The target was an OmpA-like domain-containing protein from Flavobacteriaceae, possibly a single domain of it. Its site was a mostly helical surface with adjoining loops, and the binder was an antibody Fv.

Target sequence: MIQVTQGDDLAKVFKIENIYFDFDKSNIRYDASVQLAKILEVMQEYPKMKIDVRSHTDSRGSDSYNMALSDRRVKSTIKWLIANGVSADRLTGRGYGESQLTNHCSNGVDCSKEEHQANRRSEFIIVSME

Starting design: VH: QVQLVESGGGLVKPGGSLRLSCVSSGFTFSSYRMSWVRQAPGGGLEWVANIYNLPSVNYYVDSVKGRFTSSRDNTKNSLFLQLNSLRAEDTGIYYCTRLRLPVDNWGQGTLVTVSS VL: DVVLTQSPLSLPVILGQPASISCRSSQSVVESNPLNSLNWFQQRPGQSPRRLIYKISNRDSGVPERFSGSGSGTDFTLEISRVEAEDVGIYYCMQRHGLQFTFGQGTKVEIK

Predicted structure:
């Protein structure tokens, strides 16, 4: 039985793949829209669920640049969900830039493309099930 | 009251084309994913397509990929299914549907017959 | 690909008696997963299909209490506790798997 609790990442709980953006862009690509459609379907089955959308970059680029980029990506993601029928009061979010890396790959550290890729992610954190 | 009304079915030869329409009312059409489901003469149901809003993600059953294209016009509350390269096995009743909780909605269906 | 196998394919029933329809899936249904759910549909003669049961055991709005769904894993059952004349028709199980929907072959319910 899958357990769904506040604080869980909806995408991890339901094995929905990460969404990706083109370099320096925030528009929703077709492949991202397929994964967002799965997020949408879950949210429609849990009609009271509220989520916090988070976007993260790798450490390449300045902190302020990455914060702004990730914030635009969250806004695009939320806009897509609203356009597909999710009420705006069920959605919050902001960009995190490079402030929450998953590995040691901070600015100036020599890391592989795969290690940087691991930090480029979106999260769909369950705020409320009620 | 939610209503879905399909049209555009008919008799067509193999290799031909048809364009099905579904006009909706009684709900905010642009807010919902819509679906096409078809029913073969023997009664079998087959989901054909999902049509999301913006940006459009259309997901199709494998047997119709590359031949069928669905679209929507939110200003006309209308859903469309373009059927190309039709085959005998595409014969059936085509339903437009909105599958959601706590109740689903189906049109009456439109008959497509593919015959020499 | 998901394959749903219904049993029986034809089910003669007597008014007022119980009836039971089985559905077996080639892929396990994970309870509480909206992207992998098992549902039941009814189609009365001359009508469009209608959902009866969603997520294994939940009745849709307006569905009589005589209809119930149960099961887990790969094996599922729709039960009608007391068959009424209006219950004649074809019953389908359906499994959602991601963005894909798959129907069973259908079970034709008829009054003896």

All structures and binding outcomes described here were computed, not measured. H: and L: mark the antibody's heavy and light chains, numbered sequentially along each, and target residues have no prefix. Each step was compared with its parent, the best design up to that point.

Step 1, H:L101M in CDR-H3, gave predicted binding probably indistinguishable from the parent's. Methionine lay against E45 as leucine had, one flexible nonpolar side chain standing in for another. The starting design remained the parent.

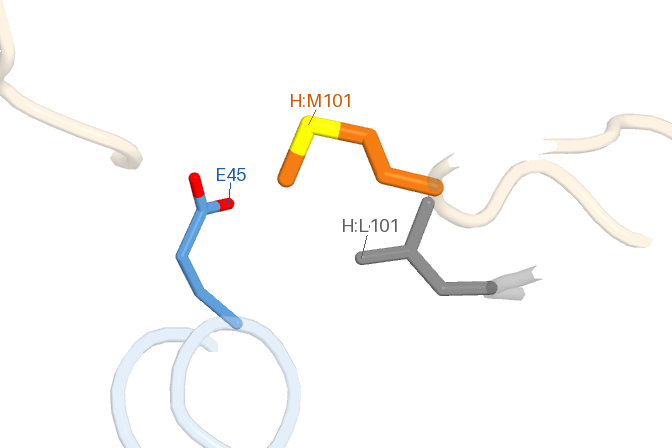
H:L101M beside E45, with the old side chain gray, the new one orange and the target blue. Only one of the repeated predictions is pictured each time, with dashes for its possible hydrogen bonds; some don't hold up in repeat predictions, and the text doesn't count them.

Under L:S32G, step 2, predicted affinity rose, and the mutation was kept. This CDR-L1 position made a backbone hydrogen bond to Y46 both before and after, so contacts did not explain the gain. Glycine may have let the loop adopt a less strained conformation.

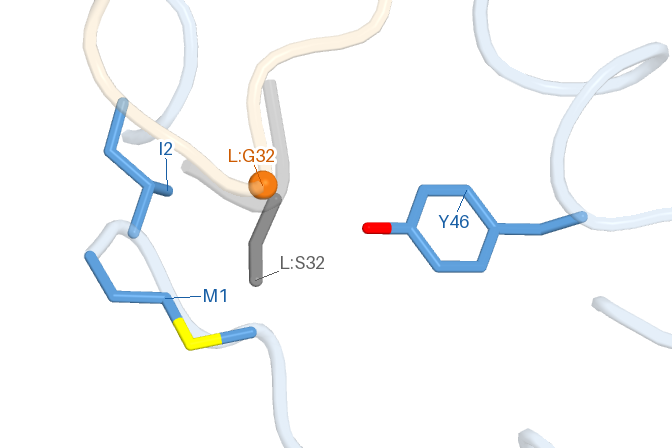
L:S32G with M1, I2 and Y46.

Step 3 combined H:Y52N with L:V30I, and the variant was predicted to associate far less readily than the parent. In CDR-H2, tyrosine had covered A37, L40 and E41 and hydrogen-bonded to E41. Asparagine bonded to N84 instead, while H:N53 lost its bonds to A83 and N84. L:I30 still touched I2, making the missing ring the likelier cause.

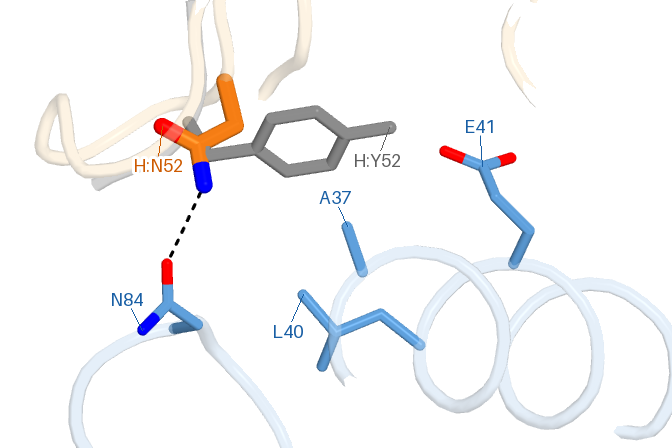
H:Y52N with A37, L40, E41 and N84.

Step 4, H:S31P with L:V29I and L:H97E, left modelled binding about the same. Proline in CDR-H1 rested on G85, which serine had only grazed, and neither light-chain position held a steady target contact before or after. None was retained.

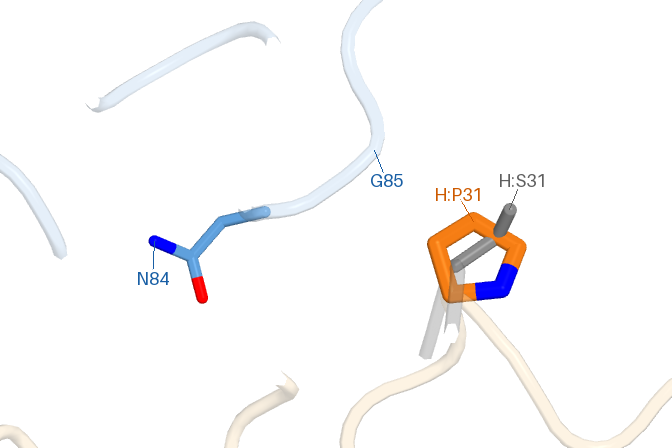
H:S31P near N84 and G85.

With L:R96Y, step 5, expected affinity fell. The CDR-L3 arginine had formed a salt bridge with E41. Tyrosine still touched and hydrogen-bonded to that glutamate, which suggested that a neutral donor could not replace the positive charge.

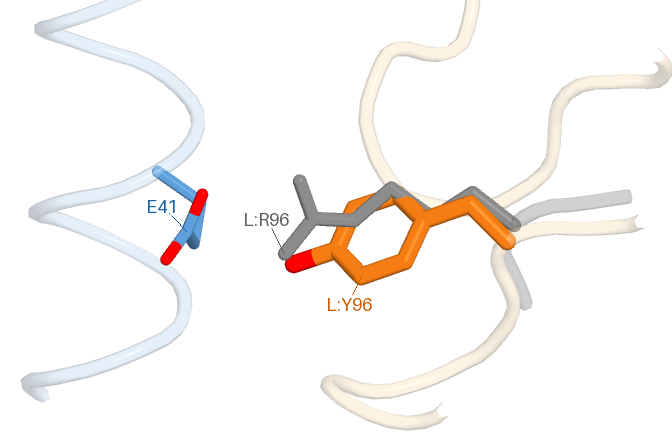
L:R96Y beside E41.

Step 6 paired H:N53L with H:P102F, and this variant, predicted to associate more readily, became the parent. Leucine gave up asparagine's hydrogen bond to the A83 backbone but kept the backbone bond and packing with N84. Nearby, H:L54 gained contact with N84, H:V57 traded S33 for W80, and H:Y59 reached Y30. CDR-H2 may have settled more snugly, although H:F102, which like proline had no steady target contact, could have helped indirectly.

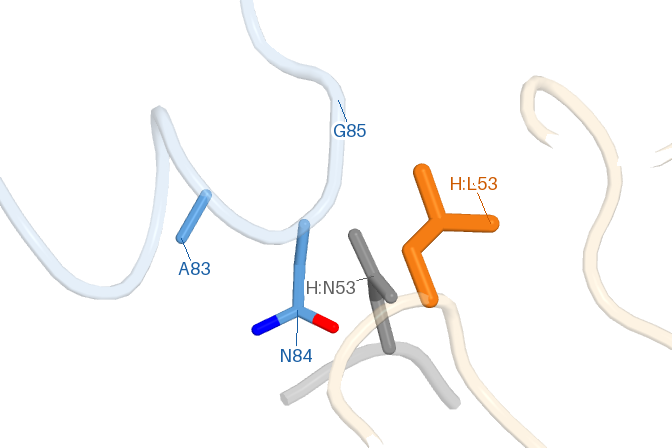
H:N53L with A83, N84 and G85.

Step 7, H:L54V with L:L35R, was predicted to bind far more loosely. H:L54 had leaned on A83 and N84, and L:L35, in CDR-L1, had nestled among I16, K38, E41 and V42. The variant could not be placed reliably, so its contacts were unknown. A long, charged arginine plausibly fitted that partly nonpolar patch poorly, but neither mutation was tested alone.

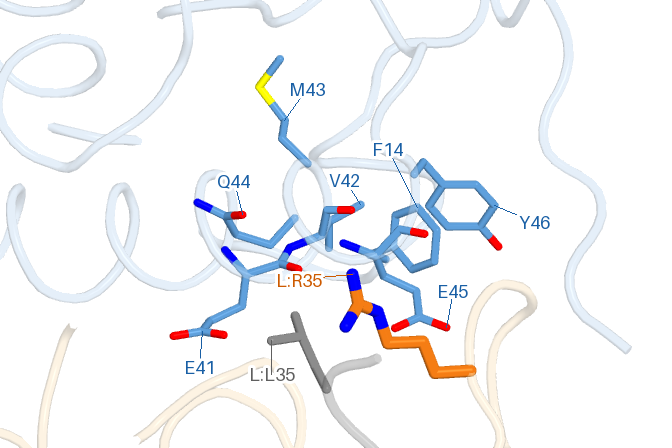
L:L35R laid onto the parent's pose, with F14, E41, V42, E45 and Y46.

Under H:L53E, step 8, computed affinity dropped. Glutamate only brushed N84, where leucine had packed and made a backbone hydrogen bond, and H:L54 also lost its packing there. A carboxylate is costly to withdraw from water, which may have disfavored a close approach.

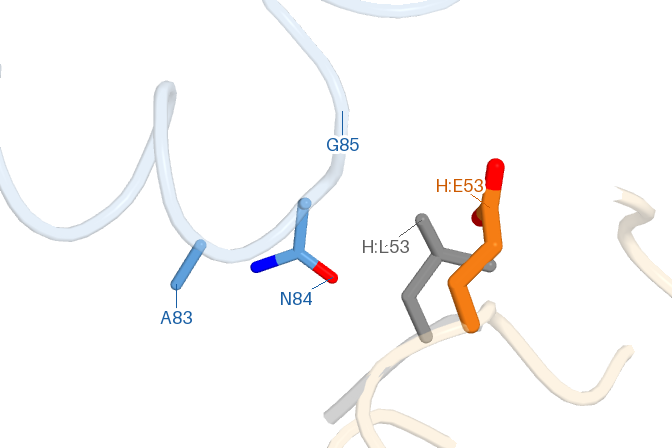
H:L53E with A83, N84 and G85.

The L:P34E variant of step 9 was expected to associate much less readily. The CDR-L1 proline had sat against F14, V42 and E45, whereas glutamate touched and hydrogen-bonded to Y46. Despite some new heavy-chain contacts, the H:R33 salt bridge to E41 disappeared, as did backbone bonds from H:L53 to N84 and L:G32 to Y46. Proline probably supplied both nonpolar surface and a loop shape on which the wider interface depended.

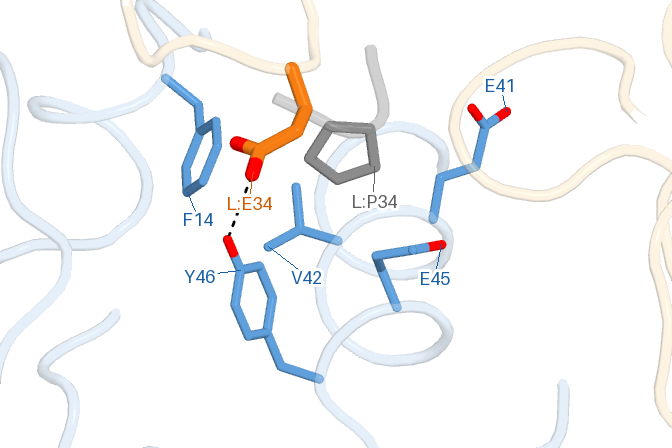
L:P34E with F14, E41, V42, E45 and Y46.

Step 10, L:V30L with L:L35Q, gave far looser modelled binding. L:L30 preserved the contact with I2, while glutamine kept K38 and V42 but lost I16 and E41. A polar amide seemed a poor substitute for leucine in this patch, though the accompanying mutation may have contributed.

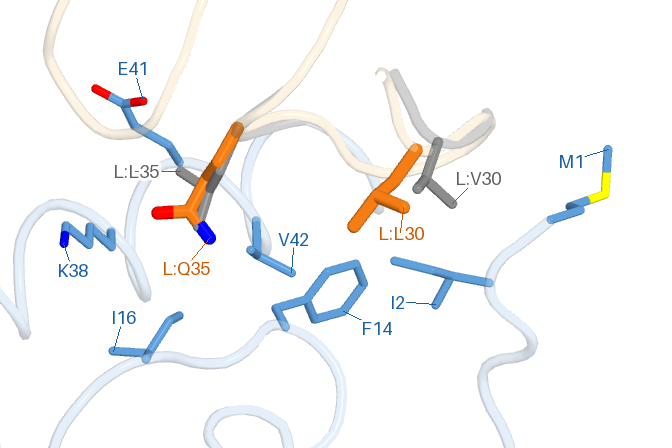
L:L35Q and L:V30L with I2, I16, K38, E41 and V42.

With L:N33I and L:P34I, step 11, predicted affinity declined. L:I33 met I2 and F14 as asparagine had, but L:I34 retained only E45 of proline's partners. L:E31 lost its packing with M1 and backbone bond with I2, and L:G32 its bond to Y46. Nonpolar character alone apparently could not reproduce proline's fit.

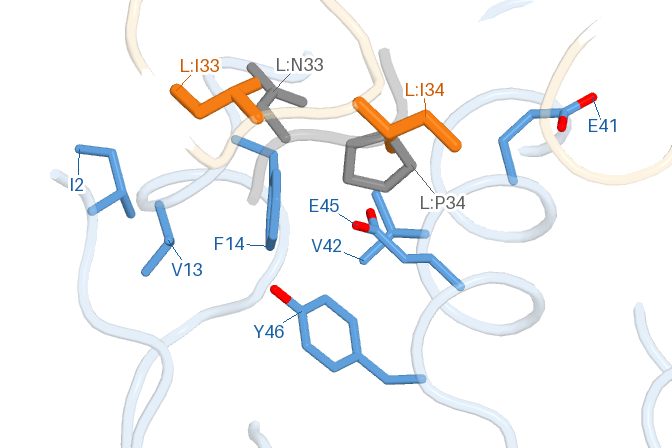
L:P34I and L:N33I with I2, F14, V42, E45 and Y46.

Step 12 introduced H:L53S, H:L101N and L:N33I, and the variant was computed to associate far less readily. Serine kept leucine's interactions with N84, H:N101 stayed marginal, and L:I33 still met I2 and F14. These local contacts did not explain so large a decline, although packing was lost elsewhere, between H:L54 and N84, H:V57 and W80, and L:E31 and M1.

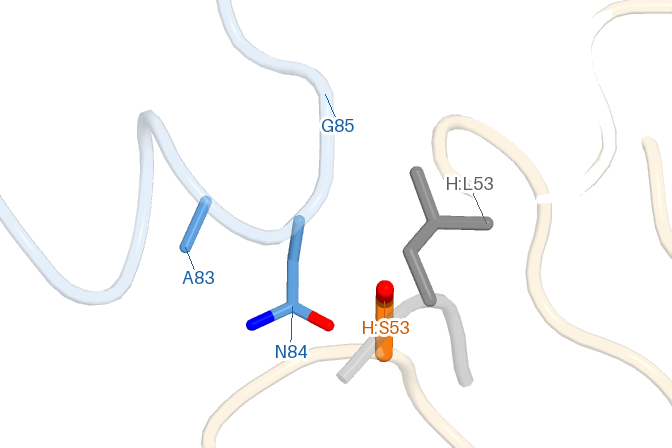
H:L53S with A83, N84 and G85.

Step 13, H:Y52Q, made predicted binding much looser. Glutamine merely skimmed L40 and N84, replacing neither tyrosine's packing across A37, L40 and E41 nor its hydrogen bond. H:L53 lost its bond to N84, and H:V57 left W80. This single mutation supported the inference from step 3 that the helix favored a broad ring over an amide.

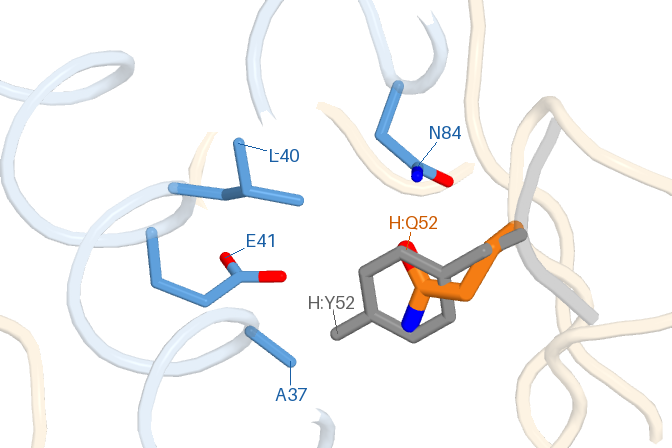
H:Y52Q with A37, L40, E41 and N84.

Under H:L53I, H:Y59L and L:V30F, step 14, expected affinity fell sharply. H:Y59 in CDR-H2 had spanned Y30, S33, V34 and A37 and hydrogen-bonded to S33, whereas leucine scarcely reached Y30 and V34. L:F30 made only glancing contact with I2, and H:I53 kept the interactions with N84. Either loss of packing could have mattered.

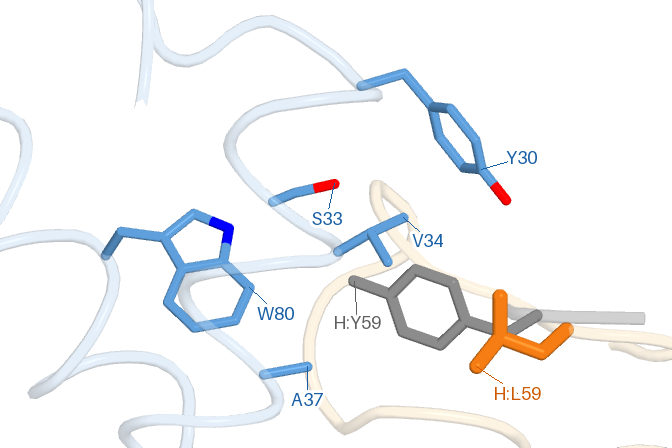
H:Y59L with Y30, S33, V34, A37 and W80.

The L:E31M variant of step 15 was predicted to associate about as readily as the parent, and was not kept. Both residues lay against M1 and made a backbone-to-backbone hydrogen bond with I2, interactions that apparently needed no charge at this CDR-L1 position.

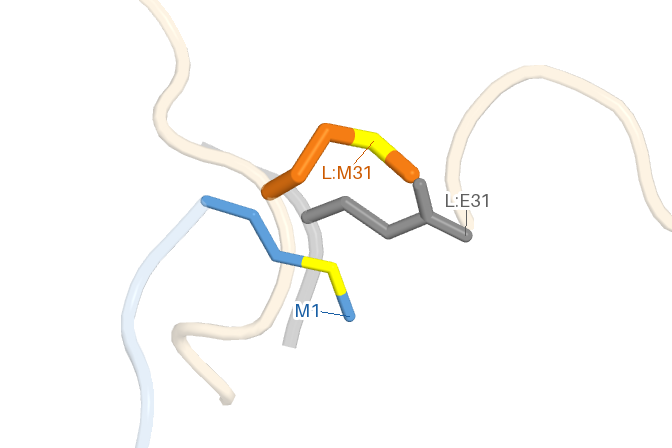
L:E31M beside M1.

Step 16, combining H:L54S, H:V57F and H:L101I, gave tighter predicted binding, and all three were carried forward. Valine had touched only W80, but phenylalanine spread across Y30, S33, V34, A37 and W80. H:S54 stayed against A83 and made a backbone hydrogen bond to N84, while H:I101 remained peripheral. H:Y52 lost its bond to E41, and H:Y59 retained only V34. The new aromatic packing plausibly outweighed those losses, though its contribution was not isolated.

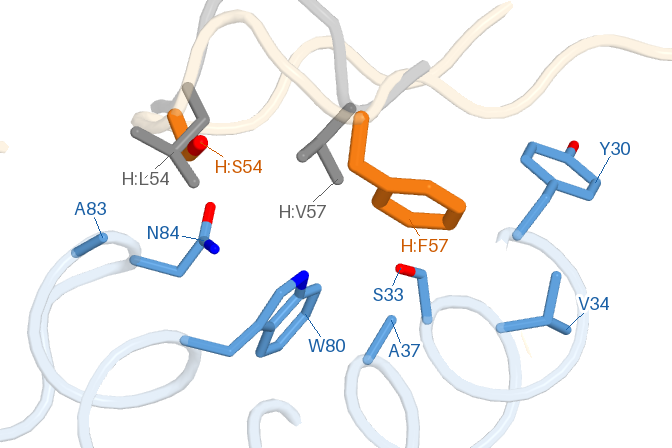
H:V57F and H:L54S with Y30, S33, V34, A37, W80, A83 and N84.

With H:Y59G and L:L35V, step 17, computed affinity dropped steeply. Glycine lost tyrosine's contact with V34, and the shorter valine reached K38 but no longer I16, E41 or V42. Both mutations removed packing surface, so the cost may have been shared.

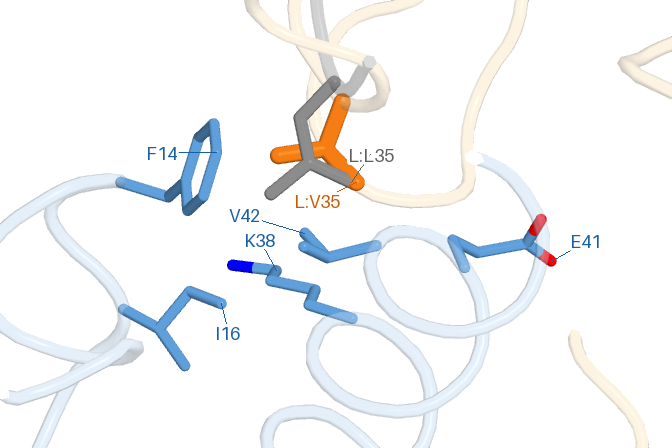
L:L35V with F14, I16, K38, E41 and V42.

The best design was therefore that of step 16, carrying H:N53L, H:L54S, H:V57F, H:L101I, H:P102F and L:S32G. It was predicted to bind far better than the starting design, with a confidently modelled interface.

Final design: VH: QVQLVESGGGLVKPGGSLRLSCVSSGFTFSSYRMSWVRQAPGGGLEWVANIYLSPSFNYYVDSVKGRFTSSRDNTKNSLFLQLNSLRAEDTGIYYCTRLRIFVDNWGQGTLVTVSS VL: DVVLTQSPLSLPVILGQPASISCRSSQSVVEGNPLNSLNWFQQRPGQSPRRLIYKISNRDSGVPERFSGSGSGTDFTLEISRVEAEDVGIYYCMQRHGLQFTFGQGTKVEIK

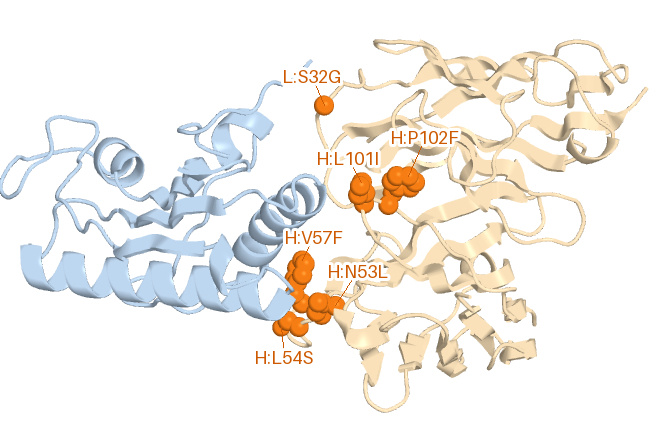
The final complex, with the target pale blue, the binder pale orange and side chains that differ from the start as orange spheres.

Overall, the predictions favored aromatic and nonpolar packing along the target's helices, with positive charges opposite its glutamates. In CDR-H2, this meant rings at H:Y52 over A37 and L40, H:F57 between Y30 and W80, and H:Y59 on V34, while H:L53 and H:S54 offered backbone hydrogen bonds to N84. In CDR-L1, it meant flexible L:G32, rigid L:P34 against F14 and V42, and the nonpolar reach of L:L35 toward I16. H:R33 and L:R96 paired with E41, and L:K55 with E45.

Methionine was tolerated at L:31 and H:101. The predictions disfavored amides at H:52, glutamate at H:53 or L:34, and exchanging the L:96 charge for tyrosine. Replacing L:L35 or shrinking H:Y59 also fared badly each time, although that evidence came only from combined mutations.